The starting design was a 125-residue nanobody (VHH) modelled against a Rha family transcriptional regulator from Comamonadaceae. It sat across a helical patch of the target and an adjoining loop.

Starting design: QVQLVESGGGLVQTGGSLRLSCAASGRTFSSSTSGWFRQAPGKEREFVSSISWSGGDTFYANSVKGRFTISRDNAKNTVYLQMNSLKAEDTAVYYCAAPGRYYSRSGRIKRLTYWGQGTQVTVSS

Target: MNAQATQIIRALGGSSAAARLFGIAVPSVTKWKKSGIPRPRMMFLELARPDLLVDIDINAATSKAEAPAVQDVAHA

Structure prediction before any mutation:
């Protein structure tokens, strides 16, 4: 369950409205209420709809799939 | 003070390619999302593409998927938009965008978007 992702989806007008915005199926958006919003979609909102993100912890609202900062230290 | 400066626009024939650059002065891109929007005469500004600070996550408008590629070079504090297979419908002023955030007096996190001045892209047949 991801309360911050759910709040953002509600502010967009619900799962159907968000699905229309992103051009995807409604069940995909509904899944985000549990797993968080995918990173590329959150990035769009950061740029296009910062008004929806007051007091939002972006990392908490985002799906946990974001890779950490790349650092190649294979033998250090 | 953050400023975003776009470059690389110009006149190109249908089917051609252009590469846009967006350089930031002041705050770096390395810790923030960035992206591109465009606005054609008489139309509303529309989203084109965005990229994460790590470069691992991207998002494209359906109208540009498969033709445009966003990338970034954090060491140069620069974001790029490679535009291939250009169409007349791609004619617009292209704007670079980056997020800003600040704390209000009550401690709330508020957010805004910084915009560049834009670079003109004109696609003719």
């Amino acid at each position: 369950m991801n309360a911050q992702a759910t709040q953002i989806i509600r502010a967009l007008g619900g799962s159907s409205a968000a699905a229309r915005l992103f051009g995807i199926a409604v069940p995909s958006v509904t899944k985000w209420k549990k797993s968080g919003i995918p990173r590329p979609r959150m990035m769009f909102l950061e740029l296009a709809r910062p008004d929806l993100l007051v007091d939002i912890d972006i990392n908490a609202a985002t799906s946990k799939a974001e890779a950490p900062a790349v650092q190649d230290v294979a033998h250090a | 003070q953050v400023q975003l400066v776009e470059s690389g626009g110009g006149l190109v024939q249908t089917g051609g390619s252009l590469r846009l650059s967006c350089a930031a002065s002041g705050r770096t891109f390395s810790s923030s999302t960035s992206g591109w929007f465009r606005q054609a005469p008489g139309k509303e500004r529309e989203f084109v593409s965005s990229i994460s600070w790590s470069g691992g996550d991207t998002f494209y408008a359906n109208s540009v998927k498969g033709r445009f590629t966003i990338s970034r070079d954090n060491a140069k504090n620069t974001v790029y938009l490679q535009m291939n297979s250009l169409k007349a419908e791609d004619t617009a002023v292209y704007y670079c965008a980056a997020p800003g955030r600040y704390y209000s007096r009550s401690g709330r996190i508020k957010r805004l978007t910084y915009w560049g001045q834009g670079t003109q892209v004109t696609v003719s047949s």

All structures and binding outcomes described here were computed, not measured. Residues are numbered sequentially along each chain, not by an antibody scheme.

On the helical patch, binder T33, F37 and P99 surrounded target L47, while binder F47 and F59 lay against target F44. Binder T33 and S52 met target M43, and binder D57 paired with target R39. In CDR3, binder R108, I109 and R111 engaged the target loop from L53 to I56, and binder T113 hydrogen-bonded to the backbone of target L47.

The first mutant carried D57R in CDR2, where the aspartate had formed a salt bridge with target R39 and lain near the like-charged target E66. The swap was evaluated for its predicted effect on binding, and the call was unfavorable. The pose shifted, and the arginine still rested against target R39 but without the salt bridge. Placing two positive charges together was the probable cost.

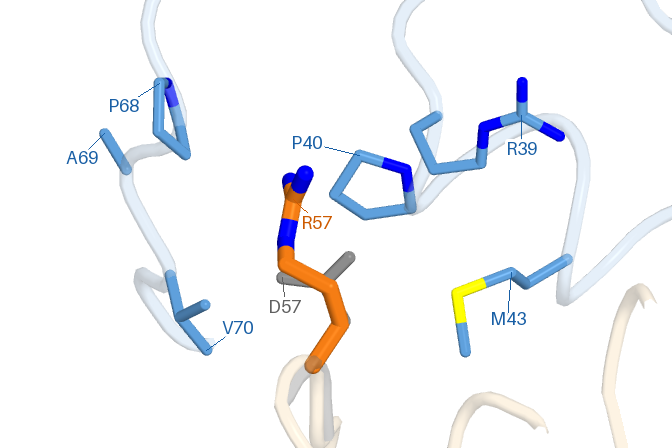
Binder D57R near target R39, P40 and M43, with the old binder overlaid on the new pose, the old side chain in gray, the new one in orange and target residues in blue. Here and below, any dashes link polar atoms that lie close in one sampled model; a bond that most other predictions lack is treated as absent in the text.

S52N and S54T were made together in CDR2, where S52 had rested on target M43 and S54 had grazed target E66. The pair was predicted to be binding-neutral and was not kept. In a shifted pose, N52 only brushed target R39 and M43, and T54 had no steady partner. Binder F37 gained contact with target F44, which may have offset the looser fit.

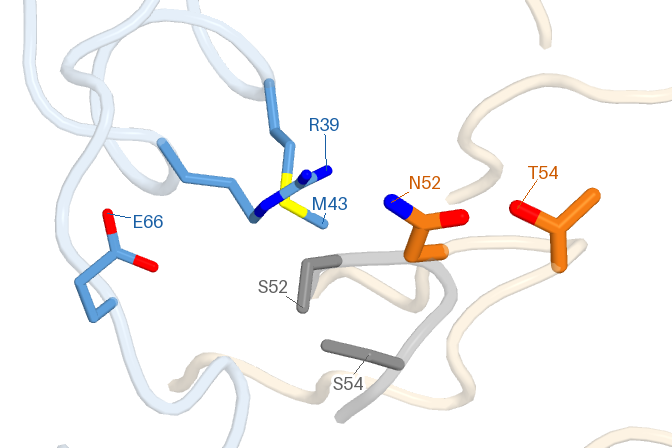
Binder S52N and S54T with target R39, M43 and E66.

D57G and P99G removed the side chain paired with target R39 and the CDR3 ring lying on target L47. With both introduced, the computed verdict was no change, and the starting design remained the running best. The glycines barely reached target M43 and L47, but the pose moved, bringing binder F37 onto target F44 and binder F59 onto target R39. The salt bridge thus appeared dispensable, at least in this combination.

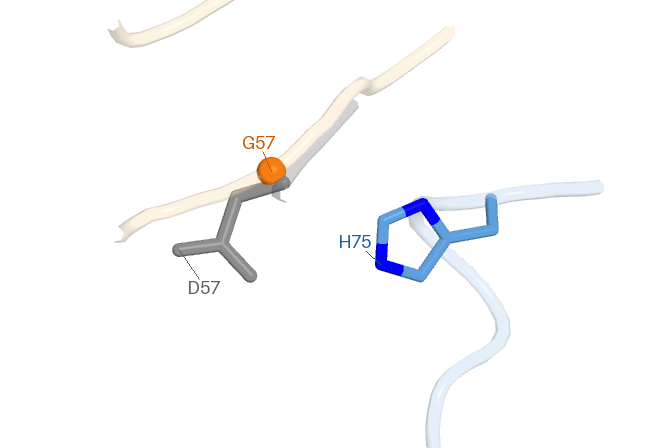
Binder D57G with target H75, the old binder overlaid on the new pose.

R111P replaced a CDR3 arginine that had lain against target P50, L53 and I58 and hydrogen-bonded to the backbone of target L53 and I56. The predicted effect was weaker binding. No reliable pose emerged. Proline has neither the reach nor the hydrogen-bond donors of arginine, so the swap probably removed an anchor on the target loop.

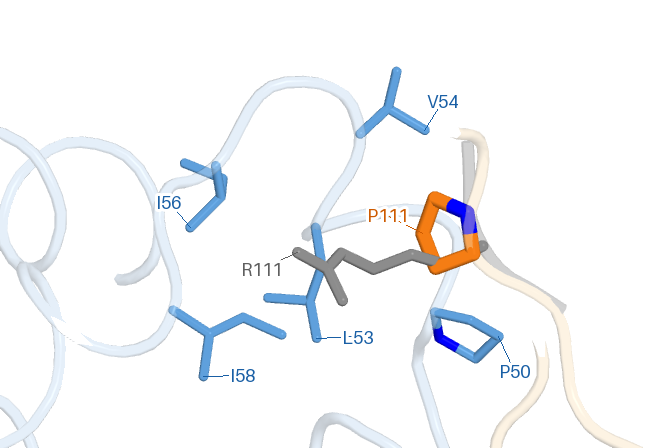
Binder R111P with target P50, L53, I56 and I58.

P99A replaced the CDR3 proline that had contacted target L47. The predicted call on binding was favorable, and this mutant became the running best. The pose shifted, with A99 against target E46 and binder F59 gaining contact with target R39. A small side chain free of the proline ring may have let CDR3 settle more comfortably on the helix.

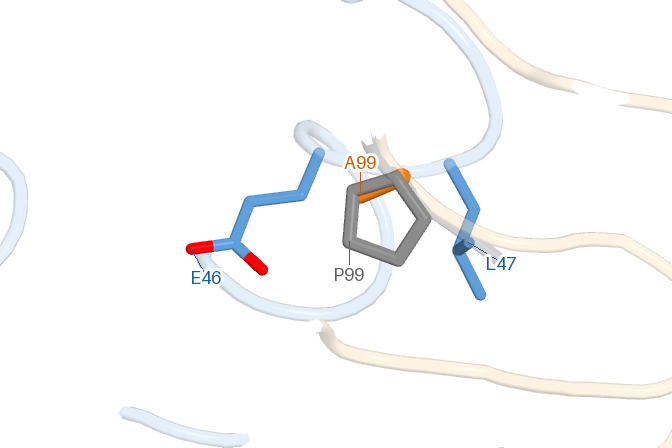
Binder P99A with target E46 and L47.

S52L and A99Y enlarged two small residues, the first in light contact with target M43 and the second set against target E46. The pair was a large predicted loss for binding relative to the P99A design. The mutant could not be placed with confidence. Tyrosine may have been too bulky so near the helix, although its effect was not separated from that of the leucine.

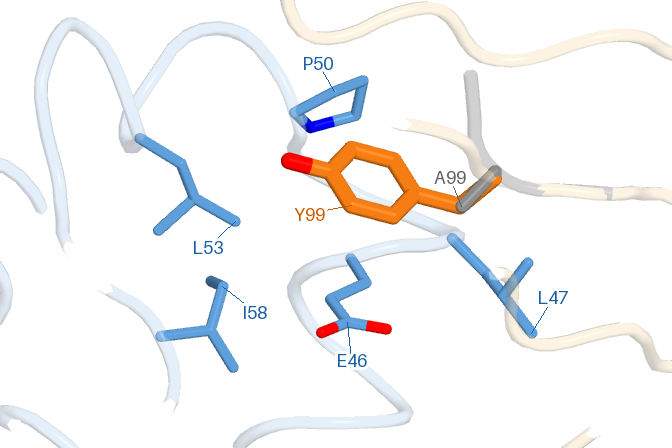
Binder A99Y overlaid on the earlier pose, with target E46, L47 and P50.

G35R altered a CDR1 glycine that had grazed target L47, and R108Y replaced the CDR3 arginine salt-bridged to target D55. With both in place, the computed verdict was severe impairment. There was no dependable pose to inspect. Crowding near target L47 and loss of the charge pair were both possible causes.

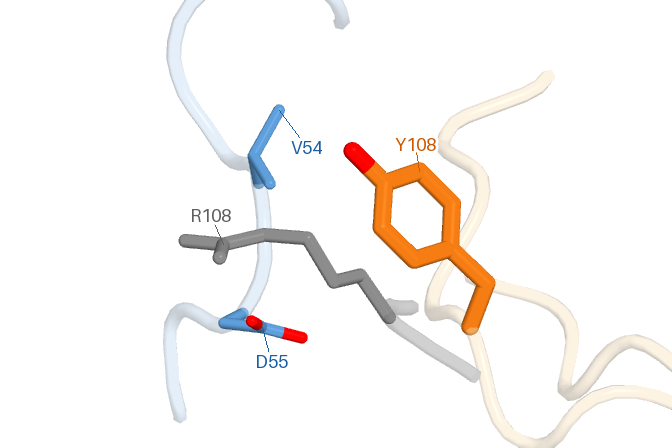
Binder R108Y overlaid on the earlier pose, with target V54 and D55.

The next mutant combined I51M in CDR2 with A97M and T113L in CDR3. I51 and A97 had lightly touched target M43 and L47, respectively, while T113 had leaned on target L47 and hydrogen-bonded to its backbone. Binding was expected to become much weaker, and the binding mode was left uncertain. Leucine lacks the threonine hydroxyl and M97 added bulk near target L47, but no single swap could be blamed.

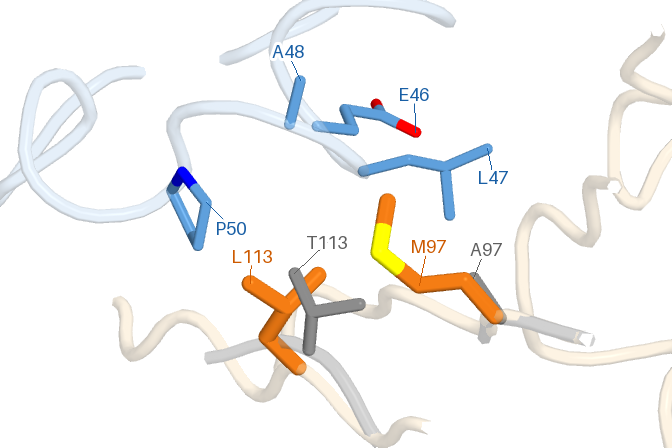
Binder T113L and A97M overlaid on the earlier pose, with target E46, L47, A48 and P50.

T33V exchanged a hydroxyl for a methyl in CDR1, where threonine had contacted target M43 and L47 and hydrogen-bonded to target E46. Its effect on binding was computed to be neutral, and it was not carried forward. Valine fitted against all three target residues, and binder S32 took up a hydrogen bond to target E46. The similar shape and the substitute bond probably preserved the interface.

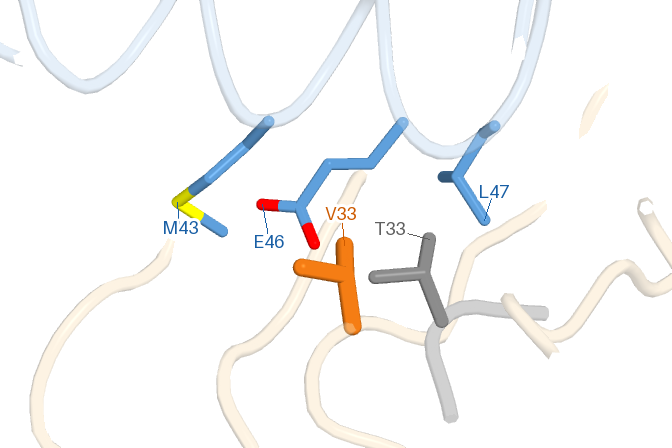
Binder T33V with target M43, E46 and L47.

T33E put a longer, acidic side chain at the same site among target M43, E46 and L47. It was a large loss for modelled binding. The glutamate formed a salt bridge with target R39, but it also pressed against target E46 and gave up the contacts with target M43 and L47. Repulsion and lost nonpolar packing likely outweighed the new charge pair.

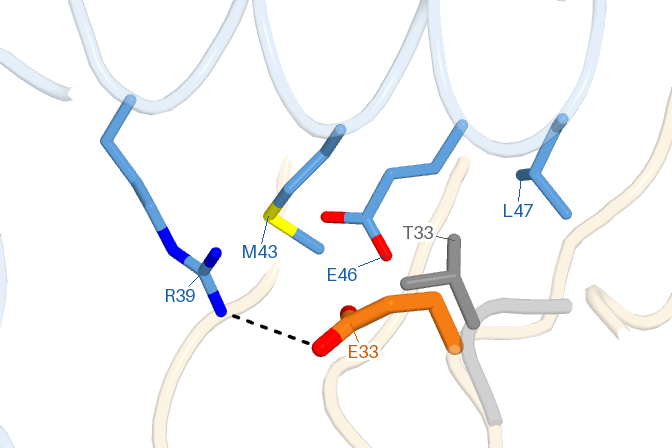
Binder T33E with target R39, M43, E46 and L47.

I51V, A97R and R108Y changed residues that had, in that order, brushed target M43, brushed target L47 and paired with target D55. When all three were introduced, the predicted verdict was strong impairment. No trustworthy pose was obtained. Like the G35R mutant, this one combined R108Y with an arginine at a small position near target L47, so the two explanations stayed entangled.

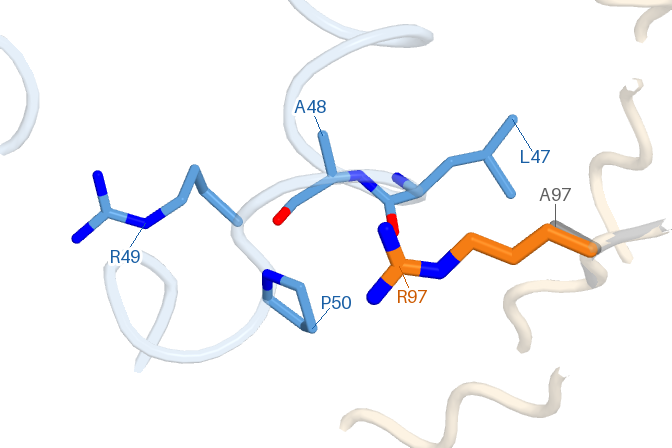
Binder A97R overlaid on the earlier pose, with target L47, A48, R49 and P50.

R101S, I109L and L112I all fell in CDR3. R101 had made no steady target contact, I109 had hydrogen-bonded through its backbone to target D55, and L112 had grazed target P50. The expected effect was stronger binding, and all three joined P99A in the running best. Contacts at the swapped positions were unchanged, but binder T113 gained a hydrogen bond to the backbone of target E46. A subtle adjustment of CDR3 was plausible, though it could not be traced to one swap.

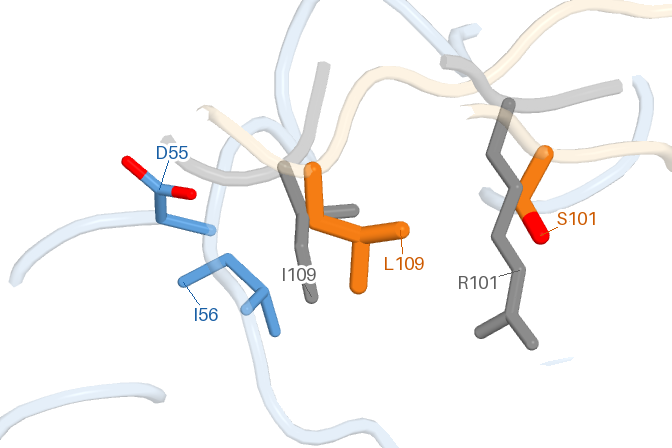
Binder I109L and R101S with target D55 and I56.

F59Y in CDR2 was combined with A98P and R108G in CDR3. In the running best, F59 lay against target R39, P40, M43 and V70, A98 skimmed target L47, and R108 paired with target D55. The predicted call on binding was strongly unfavorable. The complex could not be modelled reliably. A hydroxyl in a largely nonpolar contact, or a CDR3 backbone disturbed by proline and glycine, could have been responsible.

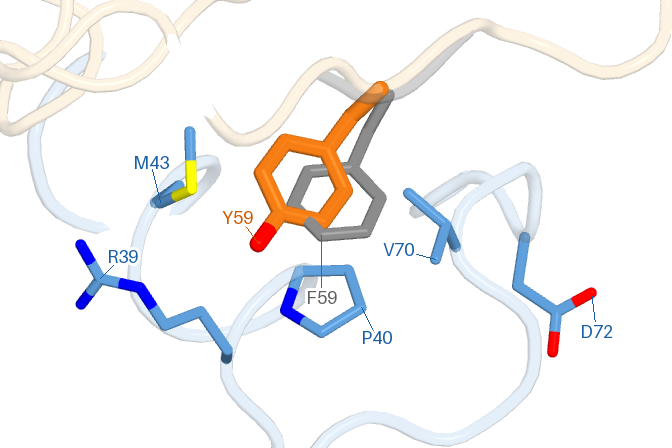
Binder F59Y overlaid on the earlier pose, with target R39, P40, M43 and V70.

I112Y and T113I altered neighbors in CDR3. I112 had just reached target P50, whereas T113 had rested on target L47 and hydrogen-bonded to the backbone of target E46 and L47. The pair was a heavy computed loss for binding, with no convincing pose. Both mutants lacking the T113 hydroxyl had now fared badly, suggesting that its hydrogen bonds mattered, although each carried other swaps.

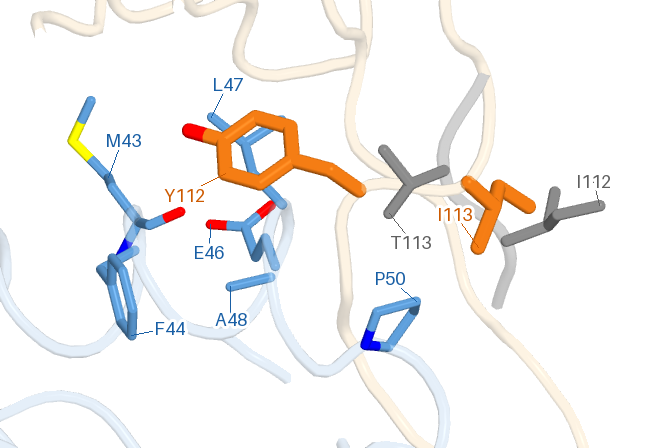
Binder T113I and I112Y overlaid on the earlier pose, with target E46, L47 and P50.

S52E lengthened a CDR2 residue that had lightly touched target R39 and M43. With it introduced, the modelled verdict was impairment. The glutamate nevertheless formed a salt bridge with target R39 and lay against target M43, so the contacts did not explain the result. The cost of partly burying a charge was one possibility.

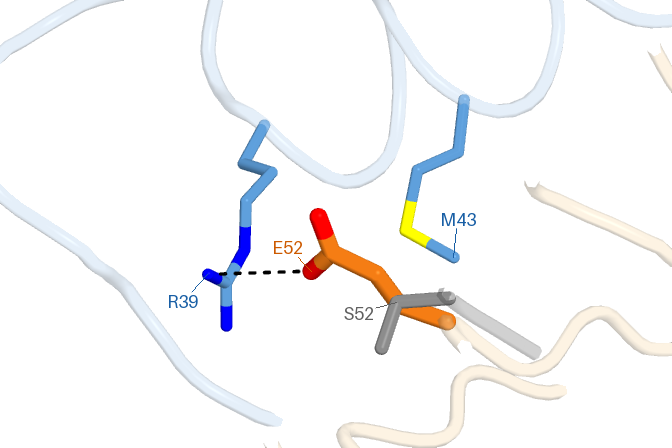
Binder S52E with target R39 and M43.

R108S shortened the CDR3 residue salt-bridged to target D55. Binding was predicted to be neither stronger nor weaker, and the running best kept its arginine. Serine hydrogen-bonded to target D55, apparently an adequate substitute. Loss of the positive charge alone was therefore unlikely to explain the mutants containing R108Y or R108G.

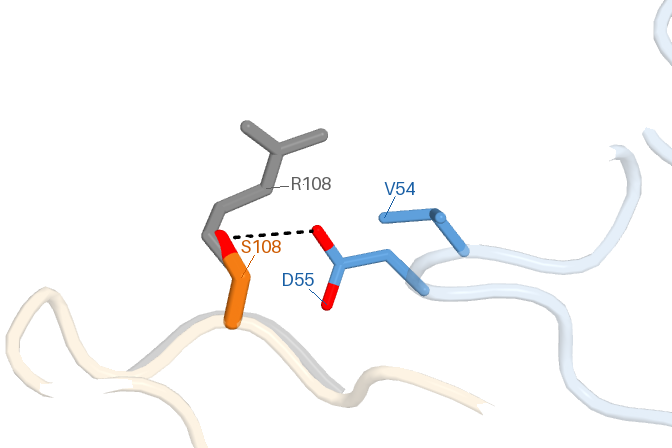
Binder R108S with target V54 and D55.

S52V and T58S in CDR2 were combined with R111A in CDR3. Binder S52 had grazed target R39 and M43, binder T58 had lacked a steady partner, and binder R111 had held target P50, L53, I56 and I58. The computed call on binding was strongly unfavorable, and the mutant found no well-defined placement. Loss of the arginine anchor was the likeliest cause, in line with R111P, though the other swaps may have contributed.

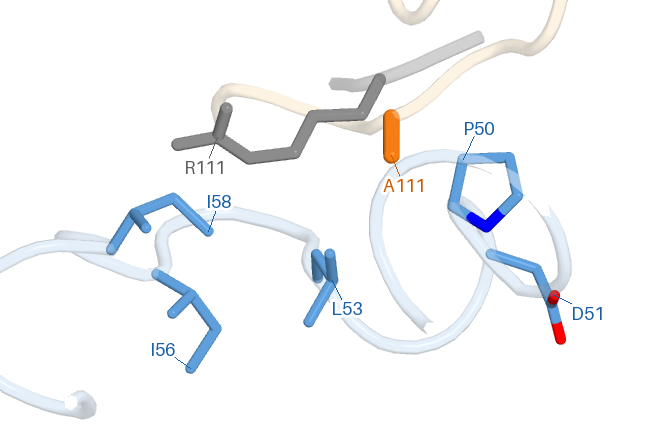
Binder R111A overlaid on the earlier pose, with target P50, L53, I56 and I58.

I51L and W53S were made in CDR2, where I51 had brushed target M43 and W53 had made no lasting target contact. The pair was a predicted gain for binding and entered the running best. Neither position changed its contacts, but binder S52 settled onto target M43 and binder F59 lost its contact with target R39. The swaps may have acted indirectly by reshaping CDR2, and their shares were not separated.

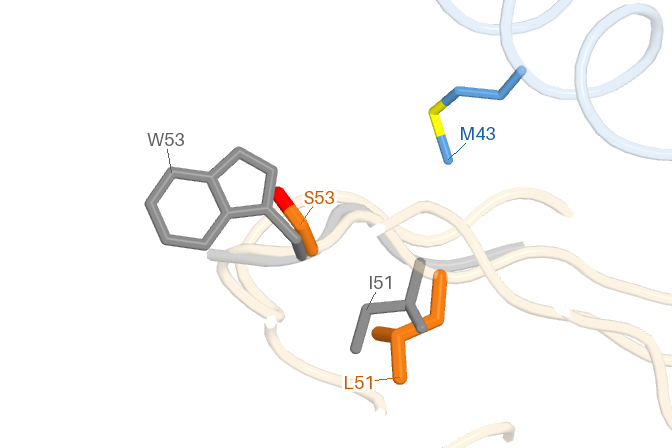
Binder I51L and W53S with target M43.

That mutant was the best design overall, carrying I51L, W53S, P99A, R101S, I109L and L112I. Its predicted binding was far better than that of the starting design, and its interface was modelled with confidence.

Final design: QVQLVESGGGLVQTGGSLRLSCAASGRTFSSSTSGWFRQAPGKEREFVSSLSSSGGDTFYANSVKGRFTISRDNAKNTVYLQMNSLKAEDTAVYYCAAAGSYYSRSGRLKRITYWGQGTQVTVSS

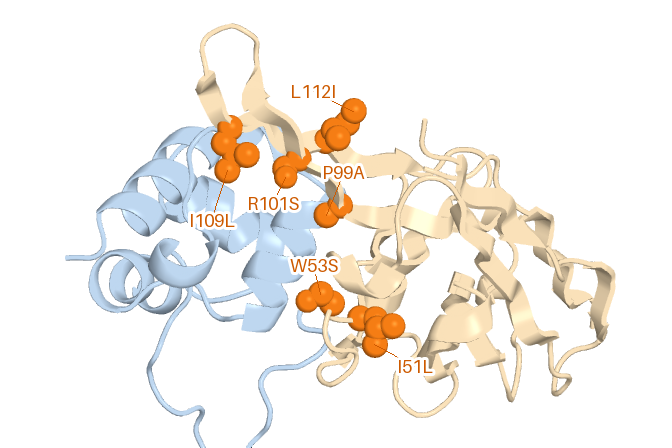
The final complex, with the target in pale blue, the binder in pale orange and side chains that differ from the start as orange spheres.

Overall, the predictions favored a binder that covered the nonpolar helical face of the target and hydrogen-bonded to the backbone on and beside it. Binder phenylalanines 37, 47 and 59 covered target P40, M43, F44, L47 and A48, and a compact threonine or valine at binder position 33 fitted among target M43, E46 and L47. In CDR3, the preferred arrangement had R111 anchored on the target loop, the backbone of residue 109 bonded to target D55, and T113 bonded to the backbone of target E46 and L47. Binder position 108 accepted arginine or serine as a partner for target D55. Small residues suited binder positions 52 and 99, with serine and alanine preferred.

The predictions disfavored replacing binder R111, placing arginine at binder position 57 beside target R39, and placing glutamate at binder positions 33 or 52, even when it made a salt bridge. Less certainly, because the swaps came in groups, they disfavored bulk at binder positions 35, 97 and 99 and loss of the T113 hydroxyl. The favored mutants kept the main contacts intact while trimming side chains or exchanging leucine and isoleucine around them.